# Reading an Interface, Mutation by Mutation: A Minibinder on a DUF1330 Domain

The surface covered by this binder is a greasy patch with a charged rim, formed by two helical stretches, neighboring strands and a few loops. It belongs to a bacterial DUF1330 domain-containing protein, and the binder is an 88-residue minibinder. Every structure and every binding outcome below is computed by structure prediction; none has been measured.

Target sequence: MYLTLSDQAQSASIPPERLHAKVTSTVMGNLAANFVTVSRTSPGPTSVPVTSVLDNLVHDTGSAVLLIAFQLDAGKGEPEVRRYVEARAPALARHGGKVLLSGLTPRRDGWQYDGFELVQFPAPDTIRTLMGDPEYRTPSIQELSKIFTGSFAMLHVAVS

Starting binder sequence: MKEMTVKELKEFLDKNVEDDLKEAVDDIFNNGFPKAKDGDNVKAFMFMVSYEPDGTTWVFLDMRVEDPETGEVSEYFDEFPIKKEKKQ

This is the structural model for those sequences.
């Protein structure tokens, strides 16, 4: 499985796509891209291989999706990322959100991150109601304290 | 991993968030977190943004800090609404 960030839209020449999305906002980080693609096969040399931690990539066209790319502390990996996903899941689900994909990635030119996640929300204001909920914030920040290295990127994307 | 201070977190966010979000970050630290000291150790933070249909951009910051002298742990959470300006 591969993650690709690109300036140009990926054409139908990258089958089978699991997700193709347009970047609607760059919130923070050094990711300069207009499109995000998740695919089964590599569309080219700039693609990043993904080892999934959670794979539930079933999404509605036009849904609000957040991409978060992160660096891990030394010695952290799949168990810590899985615990982070699991700790947030009950509160996220109560607000109608879900993690579509969580994965580990090698660092490469233009990709300085050890992993990423795609989180789907039913409406844009879901993020605001979620952040107002201590049942989401407290377990989230507890697990982040165990895996945090201080570098991450955040993009809002719209699924085509 | 080097520990980050509250001062270093402010600098990190100021450098790395998009320009239109920097006012909200400054407001949160200055007005939302008046008791957080620049020398406190940041144990974790969570930064989030919501782009709302009415044009409001909501910015959220949650941080967990430790006093380096006493070991006391505190959590700070605040939000700032940015009204979207009209485009040309």

On the target, I127, M131, I141 and L144 give the helices a hydrophobic face. V27 and M28 on one strand, F152 on another and F148 in a loop extend it. Charge sits around these residues: D125 and R128 at one end, R137 further along. The binder lays strand 1 (roughly A44 to E52) across the patch, with strand 2, strand 3 and the first helices at its sides.

Each problem below applies one or two mutations to the current lead, the best design so far. Try to guess the outcome before reading the answer.

## 1. Y51→E + F60→I

Binder Y51 is on strand 1 and F60 on strand 2. What happens if the first becomes acidic and the second loses its ring?

Prediction: binding is expected to stay about level, so the starting design remains the current lead. Y51 packs on target S25, V27 and H156. E51 gives up V27 but keeps H156 and hydrogen-bonds to S25, while I60 holds the same neighbors as F60, R128 and M131. The new polar contact may offset the lost aromatic packing.

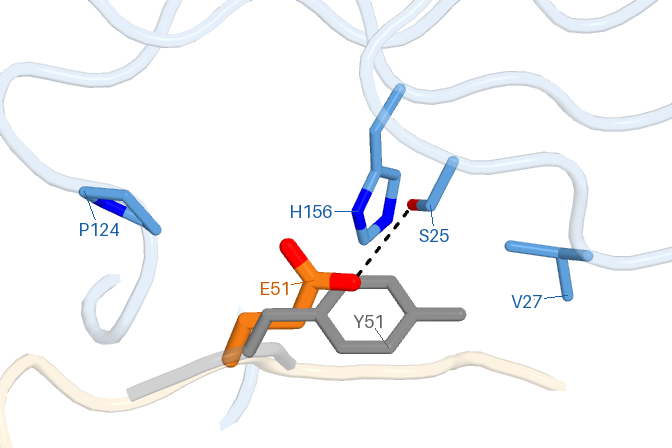
Close-up of Y51→E near target S25, V27, P124 and H156, with the old side chain gray, the new one orange and the target's residues blue. The close-ups each come from a single predicted structure, whose polar contacts are dashed; the description keeps to bonds found in a majority of the models.

## 2. F45→I

Binder F45 lies on strand 1, facing the target's aromatic residues. Can a smaller, branched side chain serve here?

Prediction: the candidate is expected to be a stronger binder, and it becomes the current lead. F45 packs on target F152, whereas I45 packs on F148. Isoleucine is still hydrophobic, which plausibly suits this greasy spot, but a few contacts elsewhere are lost and the contact list alone doesn't account for the gain.

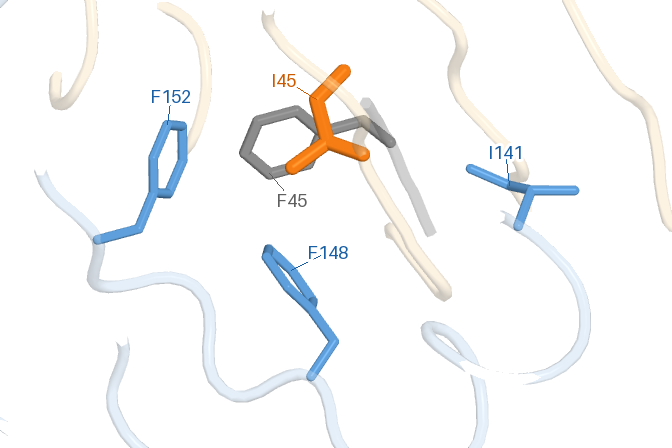
Close-up of F45→I near target I141, F148 and F152.

## 3. N16→R + S50→V

N16 ends the binder's first helix, and S50 is on strand 1. What do a long positive charge at one and a hydrophobic side chain at the other do?

Prediction: predicted affinity falls sharply, and the current lead stays. In the lead, N16 shares a backbone-to-backbone hydrogen bond with target G29, while the S50 side chain hydrogen-bonds to the backbone of P124 and packs on I127. For the candidate, the model can't place either new residue reliably. Valine's side chain cannot replace serine's hydrogen bond, which may contribute, but the pair leaves the blame unassigned.

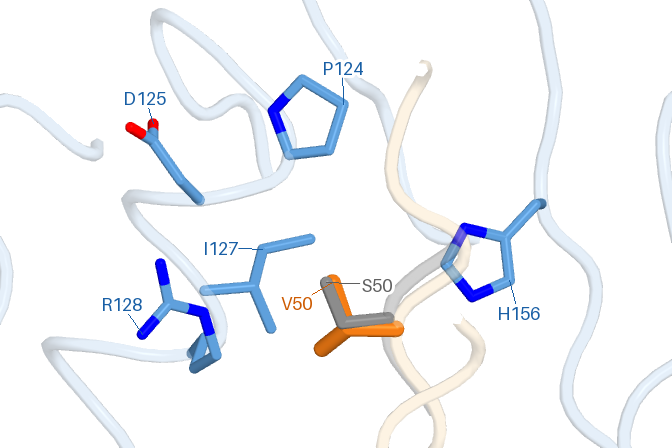
Close-up of S50→V near target P124, D125, I127, R128 and H156.

## 4. I45→A + E75→K

The strand 1 position from problem 2 now shrinks to alanine, and E75 on strand 3 swaps its negative charge for a positive one. How does the candidate fare?

Prediction: this pair is predicted to weaken binding by a large margin, so the lead is unchanged. I45 packs on target F148, but A45 only grazes F152. E75 has just a marginal contact with I141, and K75 has no lasting one. Nearby, binder F12 loses S151 and F152. Alanine is probably too small to fill the space by the phenylalanines, though E75→K could share responsibility.

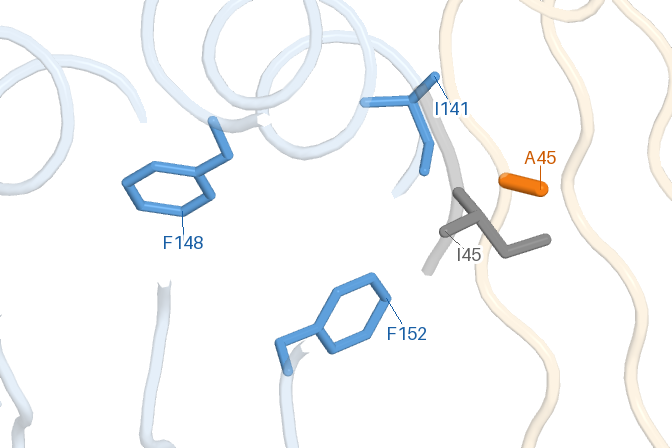
Close-up of I45→A near target I141, F148 and F152.

## 5. R64→L + F77→Y

R64 is on strand 2 and F77 on strand 3, both facing the target's helices. What if the arginine turns hydrophobic and the phenylalanine gains a hydroxyl?

Prediction: predicted affinity rises, and this candidate is the new current lead. R64 has only glancing contacts with target I141, Q142 and S145; L64 packs properly on I141. Y77 keeps F77's packing on M131 and R137 and adds a side-chain hydrogen bond to the backbone of M131. Both changes look favorable, but the pair can't show which matters more. Binder D62 trades its salt bridge with R137 for packing on I141, while still packing on R137.

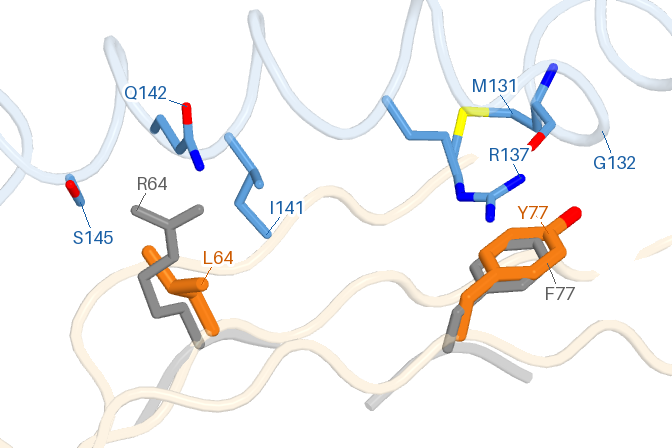
Close-up of F77→Y and R64→L near target M131, G132, R137, I141, Q142 and S145.

## 6. V49→E

V49 sits mid-strand 1, against the target's strand. Is a negative charge tolerated?

Prediction: the mutation is predicted to diminish binding, and the lead stays. V49 packs on target V27, and its backbone hydrogen-bonds to H156. E49 keeps both contacts and gains a hydrogen bond to S25, yet binder E18 loses its packing and backbone hydrogen bond at V27. A likely reason is that a charged group is a poor partner for hydrophobic V27.

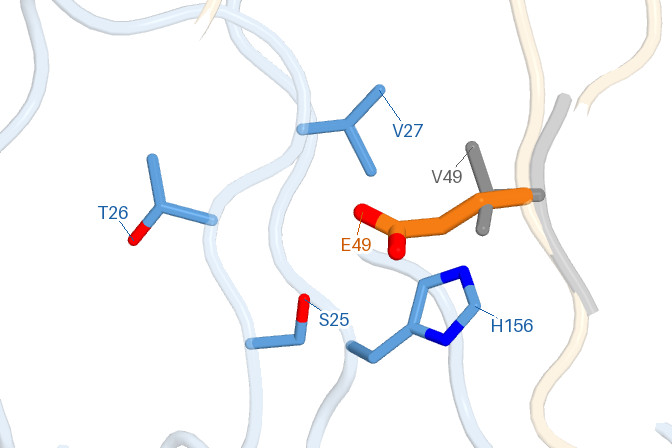
Close-up of V49→E near target S25, T26, V27 and H156.

## 7. E52→V + L64→F

E52, at the end of strand 1, meets the charged rim; L64 arrived in problem 5. What follows from removing the charge and enlarging the leucine?

Prediction: the candidate is expected to be a much weaker binder, and the lead holds. E52 packs on target D125 and forms a salt bridge with R128. V52 keeps only D125. F64 still packs on I141, as L64 does. The lost charge pairing is a reasonable suspect, but F64 isn't cleared by a paired test.

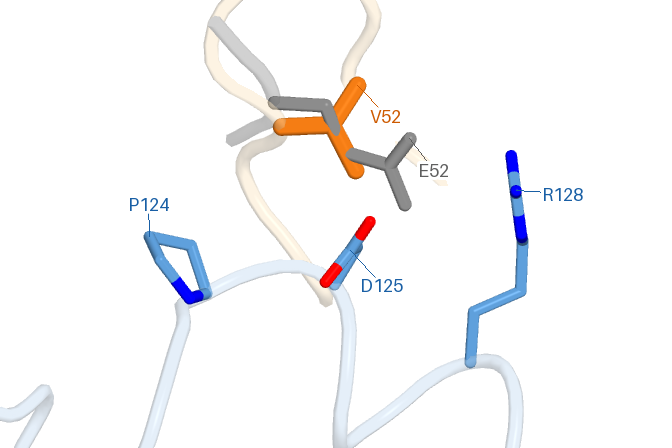
Close-up of E52→V near target P124, D125 and R128.

## 8. M63→K

M63 is on strand 2, at the margin of the interface. Does a positive charge matter there?

Prediction: predicted affinity falls, so M63 stays in the lead. Both M63 and K63 make only faint contact with target I141, and no other contact changes. The contacts don't explain this result.

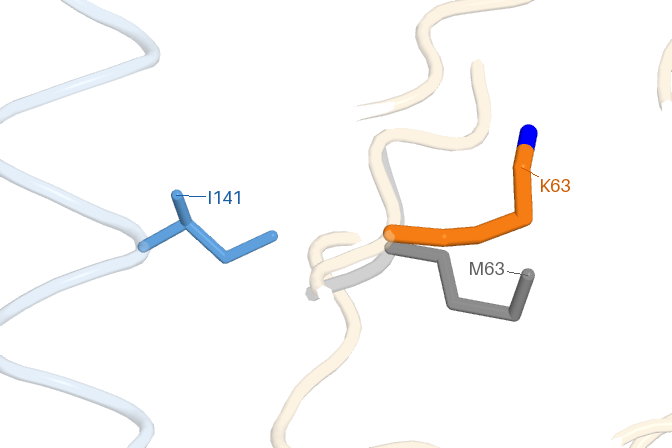
Close-up of M63→K near target I141.

## 9. L21→A + K43→H

L21 is on the binder's second helix, and K43 opens strand 1. What does trimming one and changing the other do?

Prediction: the pair is predicted to weaken binding, and the lead is kept. L21 packs on target V27; A21 has no steady contact. K43 lightly touches S145 and F148, while H43 retains only the S145 touch. Binder E18 also loses its hold on V27. Lost hydrophobic bulk at position 21 is a plausible cause, not an isolated one.

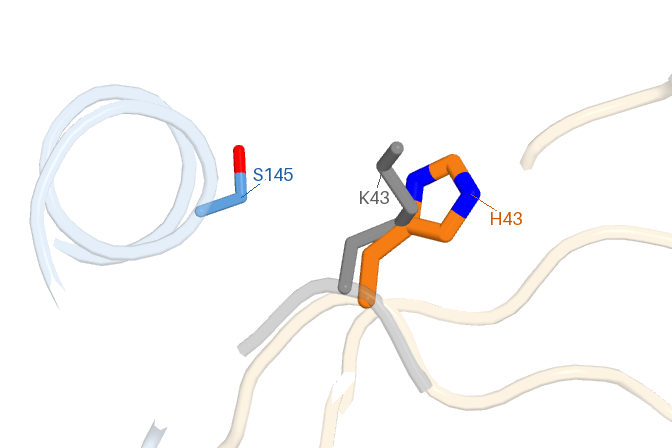
Close-up of K43→H near target S145.

## 10. D62→A

D62 lies on strand 2, near a target arginine. What if its acidic side chain is cut back to a methyl group?

Prediction: the candidate is expected to be a weaker binder, and the lead is unchanged. D62 packs on target R137 and I141, while A62 barely reaches either. Alanine has no negative charge to complement R137, which probably hurts even though binder M46 and Y77 pick up new neighbors.

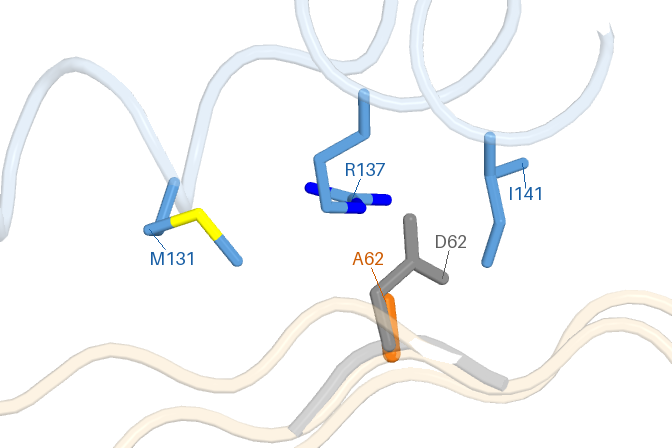
Close-up of D62→A near target M131, R137 and I141.

## 11. N16→R + F47→Y

The arginine at the end of helix 1 returns, now with a tyrosine at the center of strand 1. Does this combination change anything?

Prediction: binding is predicted to be about the same, so the lead stays. R16 keeps the backbone hydrogen bond with target G29 and packs on M28. F47 packs on V27, M28 and F152; Y47 loses F152 but hydrogen-bonds through its side chain to the backbone of V27. That gain may balance the loss.

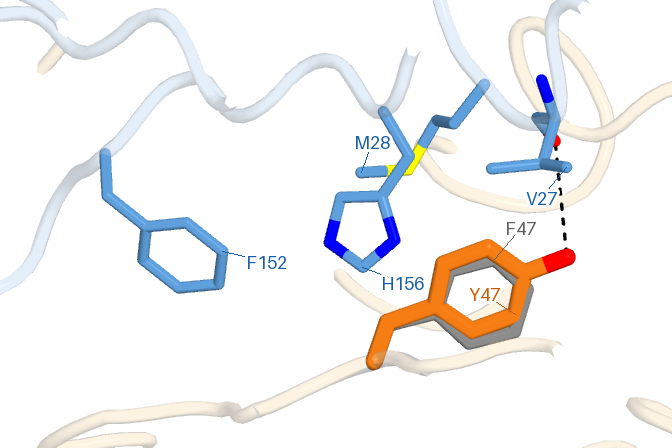
Close-up of F47→Y near target V27, M28, F152 and H156.

## 12. V49→L + F60→L

Both positions stay hydrophobic as leucine replaces valine on strand 1 and phenylalanine on strand 2. Is hydrophobicity enough?

Prediction: predicted affinity falls, and the lead remains. L49 still packs on target V27 but loses V49's backbone hydrogen bond to H156. L60 keeps all of F60's neighbors: I127, R128 and M131. The missing hydrogen bond may matter, though F60→L could also contribute.

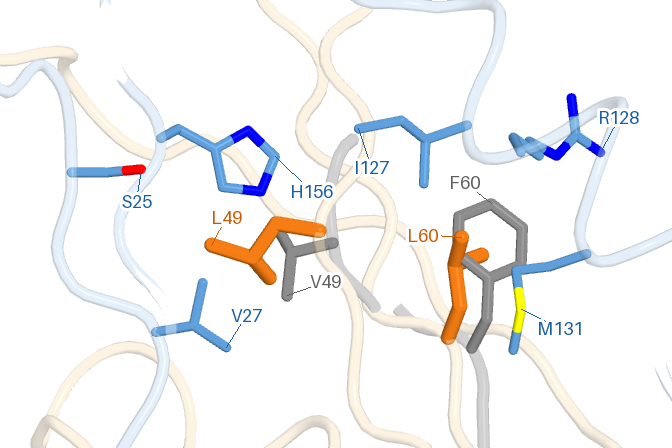
Close-up of F60→L and V49→L near target S25, V27, I127, R128, M131 and H156.

## 13. E18→A + M63→L

E18 is in the loop after helix 1, and M63 is at the margin of strand 2. What if both become small or aliphatic?

Prediction: the pair is predicted to boost binding and becomes the current lead. E18 packs on target T26 and V27 and shares a backbone-to-backbone hydrogen bond with V27. A18 keeps both V27 contacts and drops only T26. L63, like M63, just brushes I141. Removing a charge beside V27 may help, but the two mutations aren't separated.

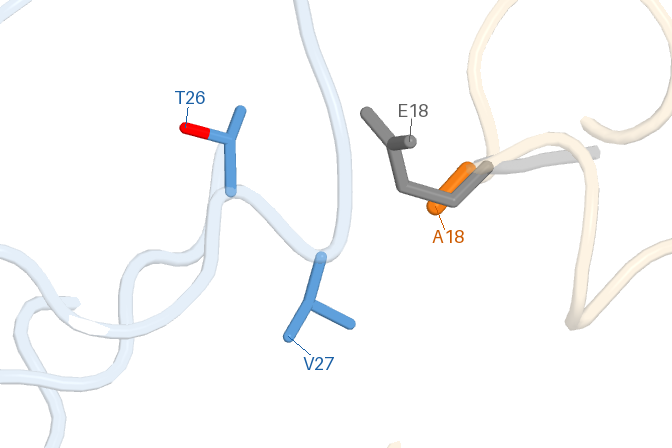
Close-up of E18→A near target T26 and V27.

## 14. K2→L + E52→M

K2 is in the binder's opening loop, and E52 is again at the charged rim. Can added hydrophobic contact replace charge?

Prediction: this candidate is expected to bind more weakly, so the lead stays. L2 gains packing on target T149 and G150, where K2 only grazes D73. M52 packs on P124 and D125 but loses E52's salt bridge and packing with R128. Binder E79 forms a salt bridge with R128 instead. Methionine's lack of charge may be the problem, with K2→L an unresolved partner.

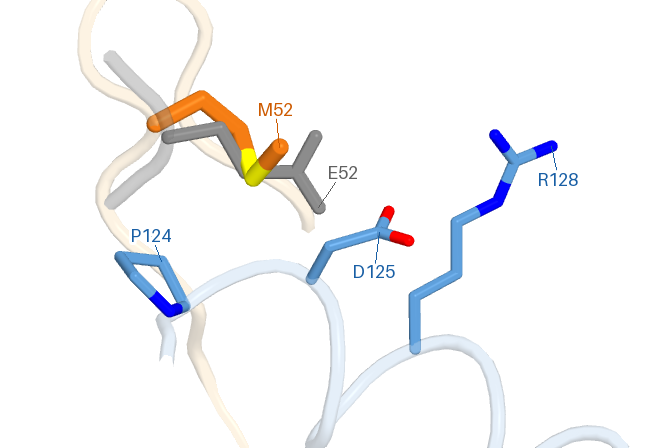
Close-up of E52→M near target P124, D125 and R128.

## 15. K2→L + V49→T

The same loop mutation now comes with a threonine on strand 1, similar in size to valine but more polar. What is the result?

Prediction: binding is predicted to weaken, and the lead is retained. T49 keeps the packing on target V27 and the backbone hydrogen bond to H156, and adds a side-chain hydrogen bond to H156. L2 packs on T149. However, binder M4 loses G150, F12 loses F152 and A44 loses F148. Why these shifts occur is unclear from the contacts.

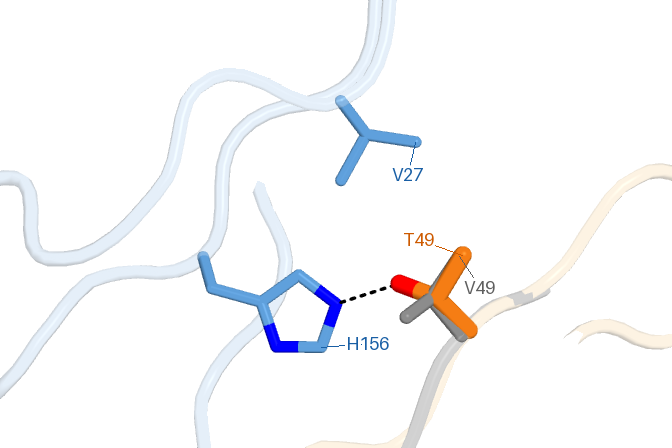
Close-up of V49→T near target V27 and H156.

## 16. I45→Y + V49→T

Threonine stays at position 49 while I45 becomes a large aromatic. Does the design gain?

Prediction: no real change is expected, so the lead remains. I45 packs on target F148 and F152. Y45 keeps F152, swaps F148 for M28 and G150, and forms a side-chain hydrogen bond to the backbone of G150. T49 loses V27 but hydrogen-bonds to H156. Gains and losses plausibly cancel.

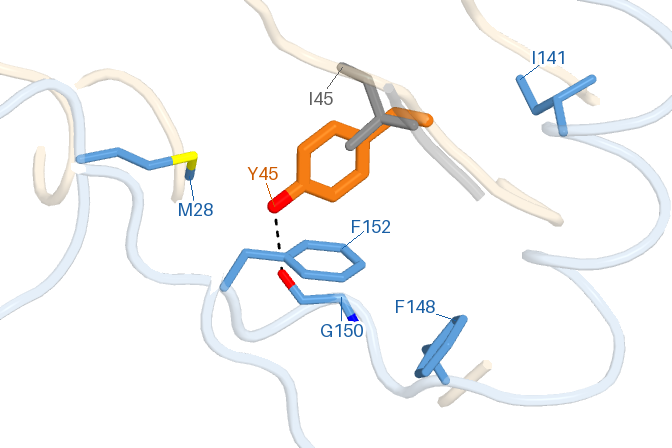
Close-up of I45→Y near target M28, I141, F148, G150 and F152.

## 17. D62→A

The mutation from problem 10 is repeated on the newer lead. Does the changed background alter the answer?

Prediction: it is again predicted to diminish binding, and the lead is unchanged. D62's packing on target R137 and I141 shrinks to a faint touch in A62, and binder A44 and I45 lose F148. The same inference applies: an acidic side chain suits R137 better than a methyl group.

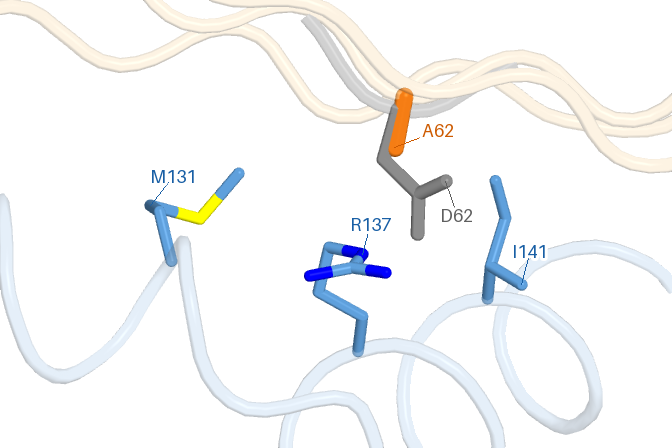
Close-up of D62→A near target M131, R137 and I141.

## 18. L21→Y + F60→I

L21 on helix 2 becomes aromatic, while F60 on strand 2 loses its ring. Is this exchange worthwhile?

Prediction: the candidate is expected to be a weaker binder, and the lead stands. Y21 keeps L21's packing on target V27 and adds a hydrogen bond to S25. I60 keeps R128 and M131 but loses F60's contact with I127. That smaller hydrophobic reach may count against it, though neither mutation is tested alone here.

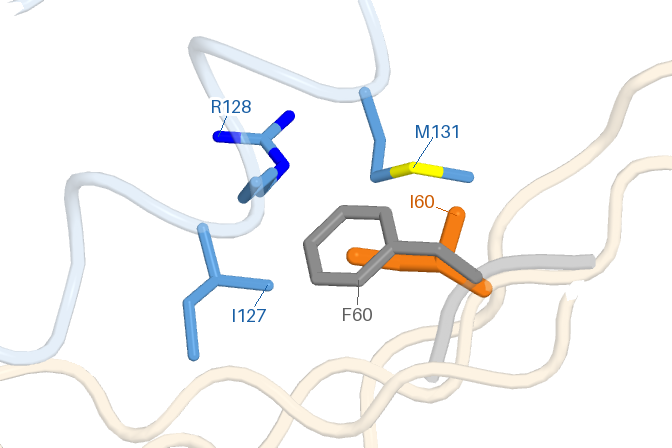
Close-up of F60→I near target I127, R128 and M131.

## The best design

The overall best is the candidate from problem 13. It differs from the start by E18→A, F45→I, M63→L, R64→L and F77→Y, and is predicted to bind far more strongly.

Final binder sequence: MKEMTVKELKEFLDKNVADDLKEAVDDIFNNGFPKAKDGDNVKAIMFMVSYEPDGTTWVFLDLLVEDPETGEVSEYYDEFPIKKEKKQ

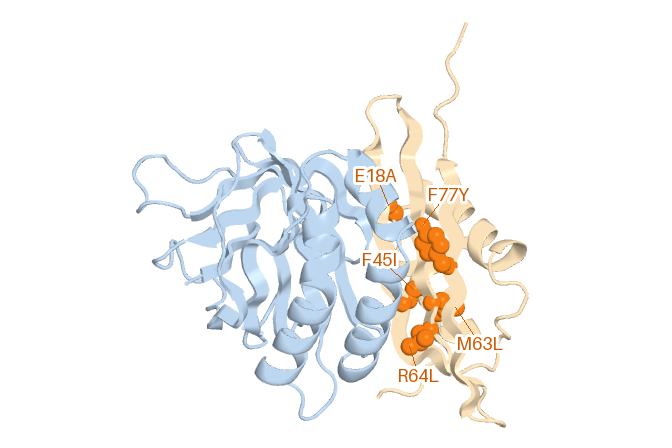
The whole final complex, with the target pale blue, the binder pale orange and the side chains that differ from the start shown as orange spheres.

## What this target wants from a binder

The predictions favor a hydrophobic strand 1 across the target's greasy patch. Position 45 wants bulk near F148 and F152: isoleucine improves on phenylalanine, tyrosine holds level in a pair, and alanine appears in a pair that fares far worse. Position 49 favors valine against V27. Glutamate alone is worse, leucine is worse in a pair, and threonine is worse in one pair and level in another.

At the charged rim, the clearest lesson is D62 near R137, since alanine alone loses predicted affinity in two backgrounds. E52 opposite R128 also seems worth keeping: both uncharged replacements fall, although each has a partner mutation.

Around the center, leucine at 64 and tyrosine at 77 are favored together, as are alanine at 18 and leucine at 63. Lysine at 63 is unfavorable by itself. Leucine at 21 looks preferable to alanine or tyrosine, and phenylalanine at 60 is a sensible default, but the evidence for both comes only from pairs. So does the case for serine at 50, whose one replacement shares a large loss with N16→R.

What to avoid, then, is charge against V27, lost bulk beside the phenylalanines, and lost negative charge opposite the arginines. A new contact is not enough by itself: several candidates gain hydrogen bonds or packing and are still predicted to bind less well.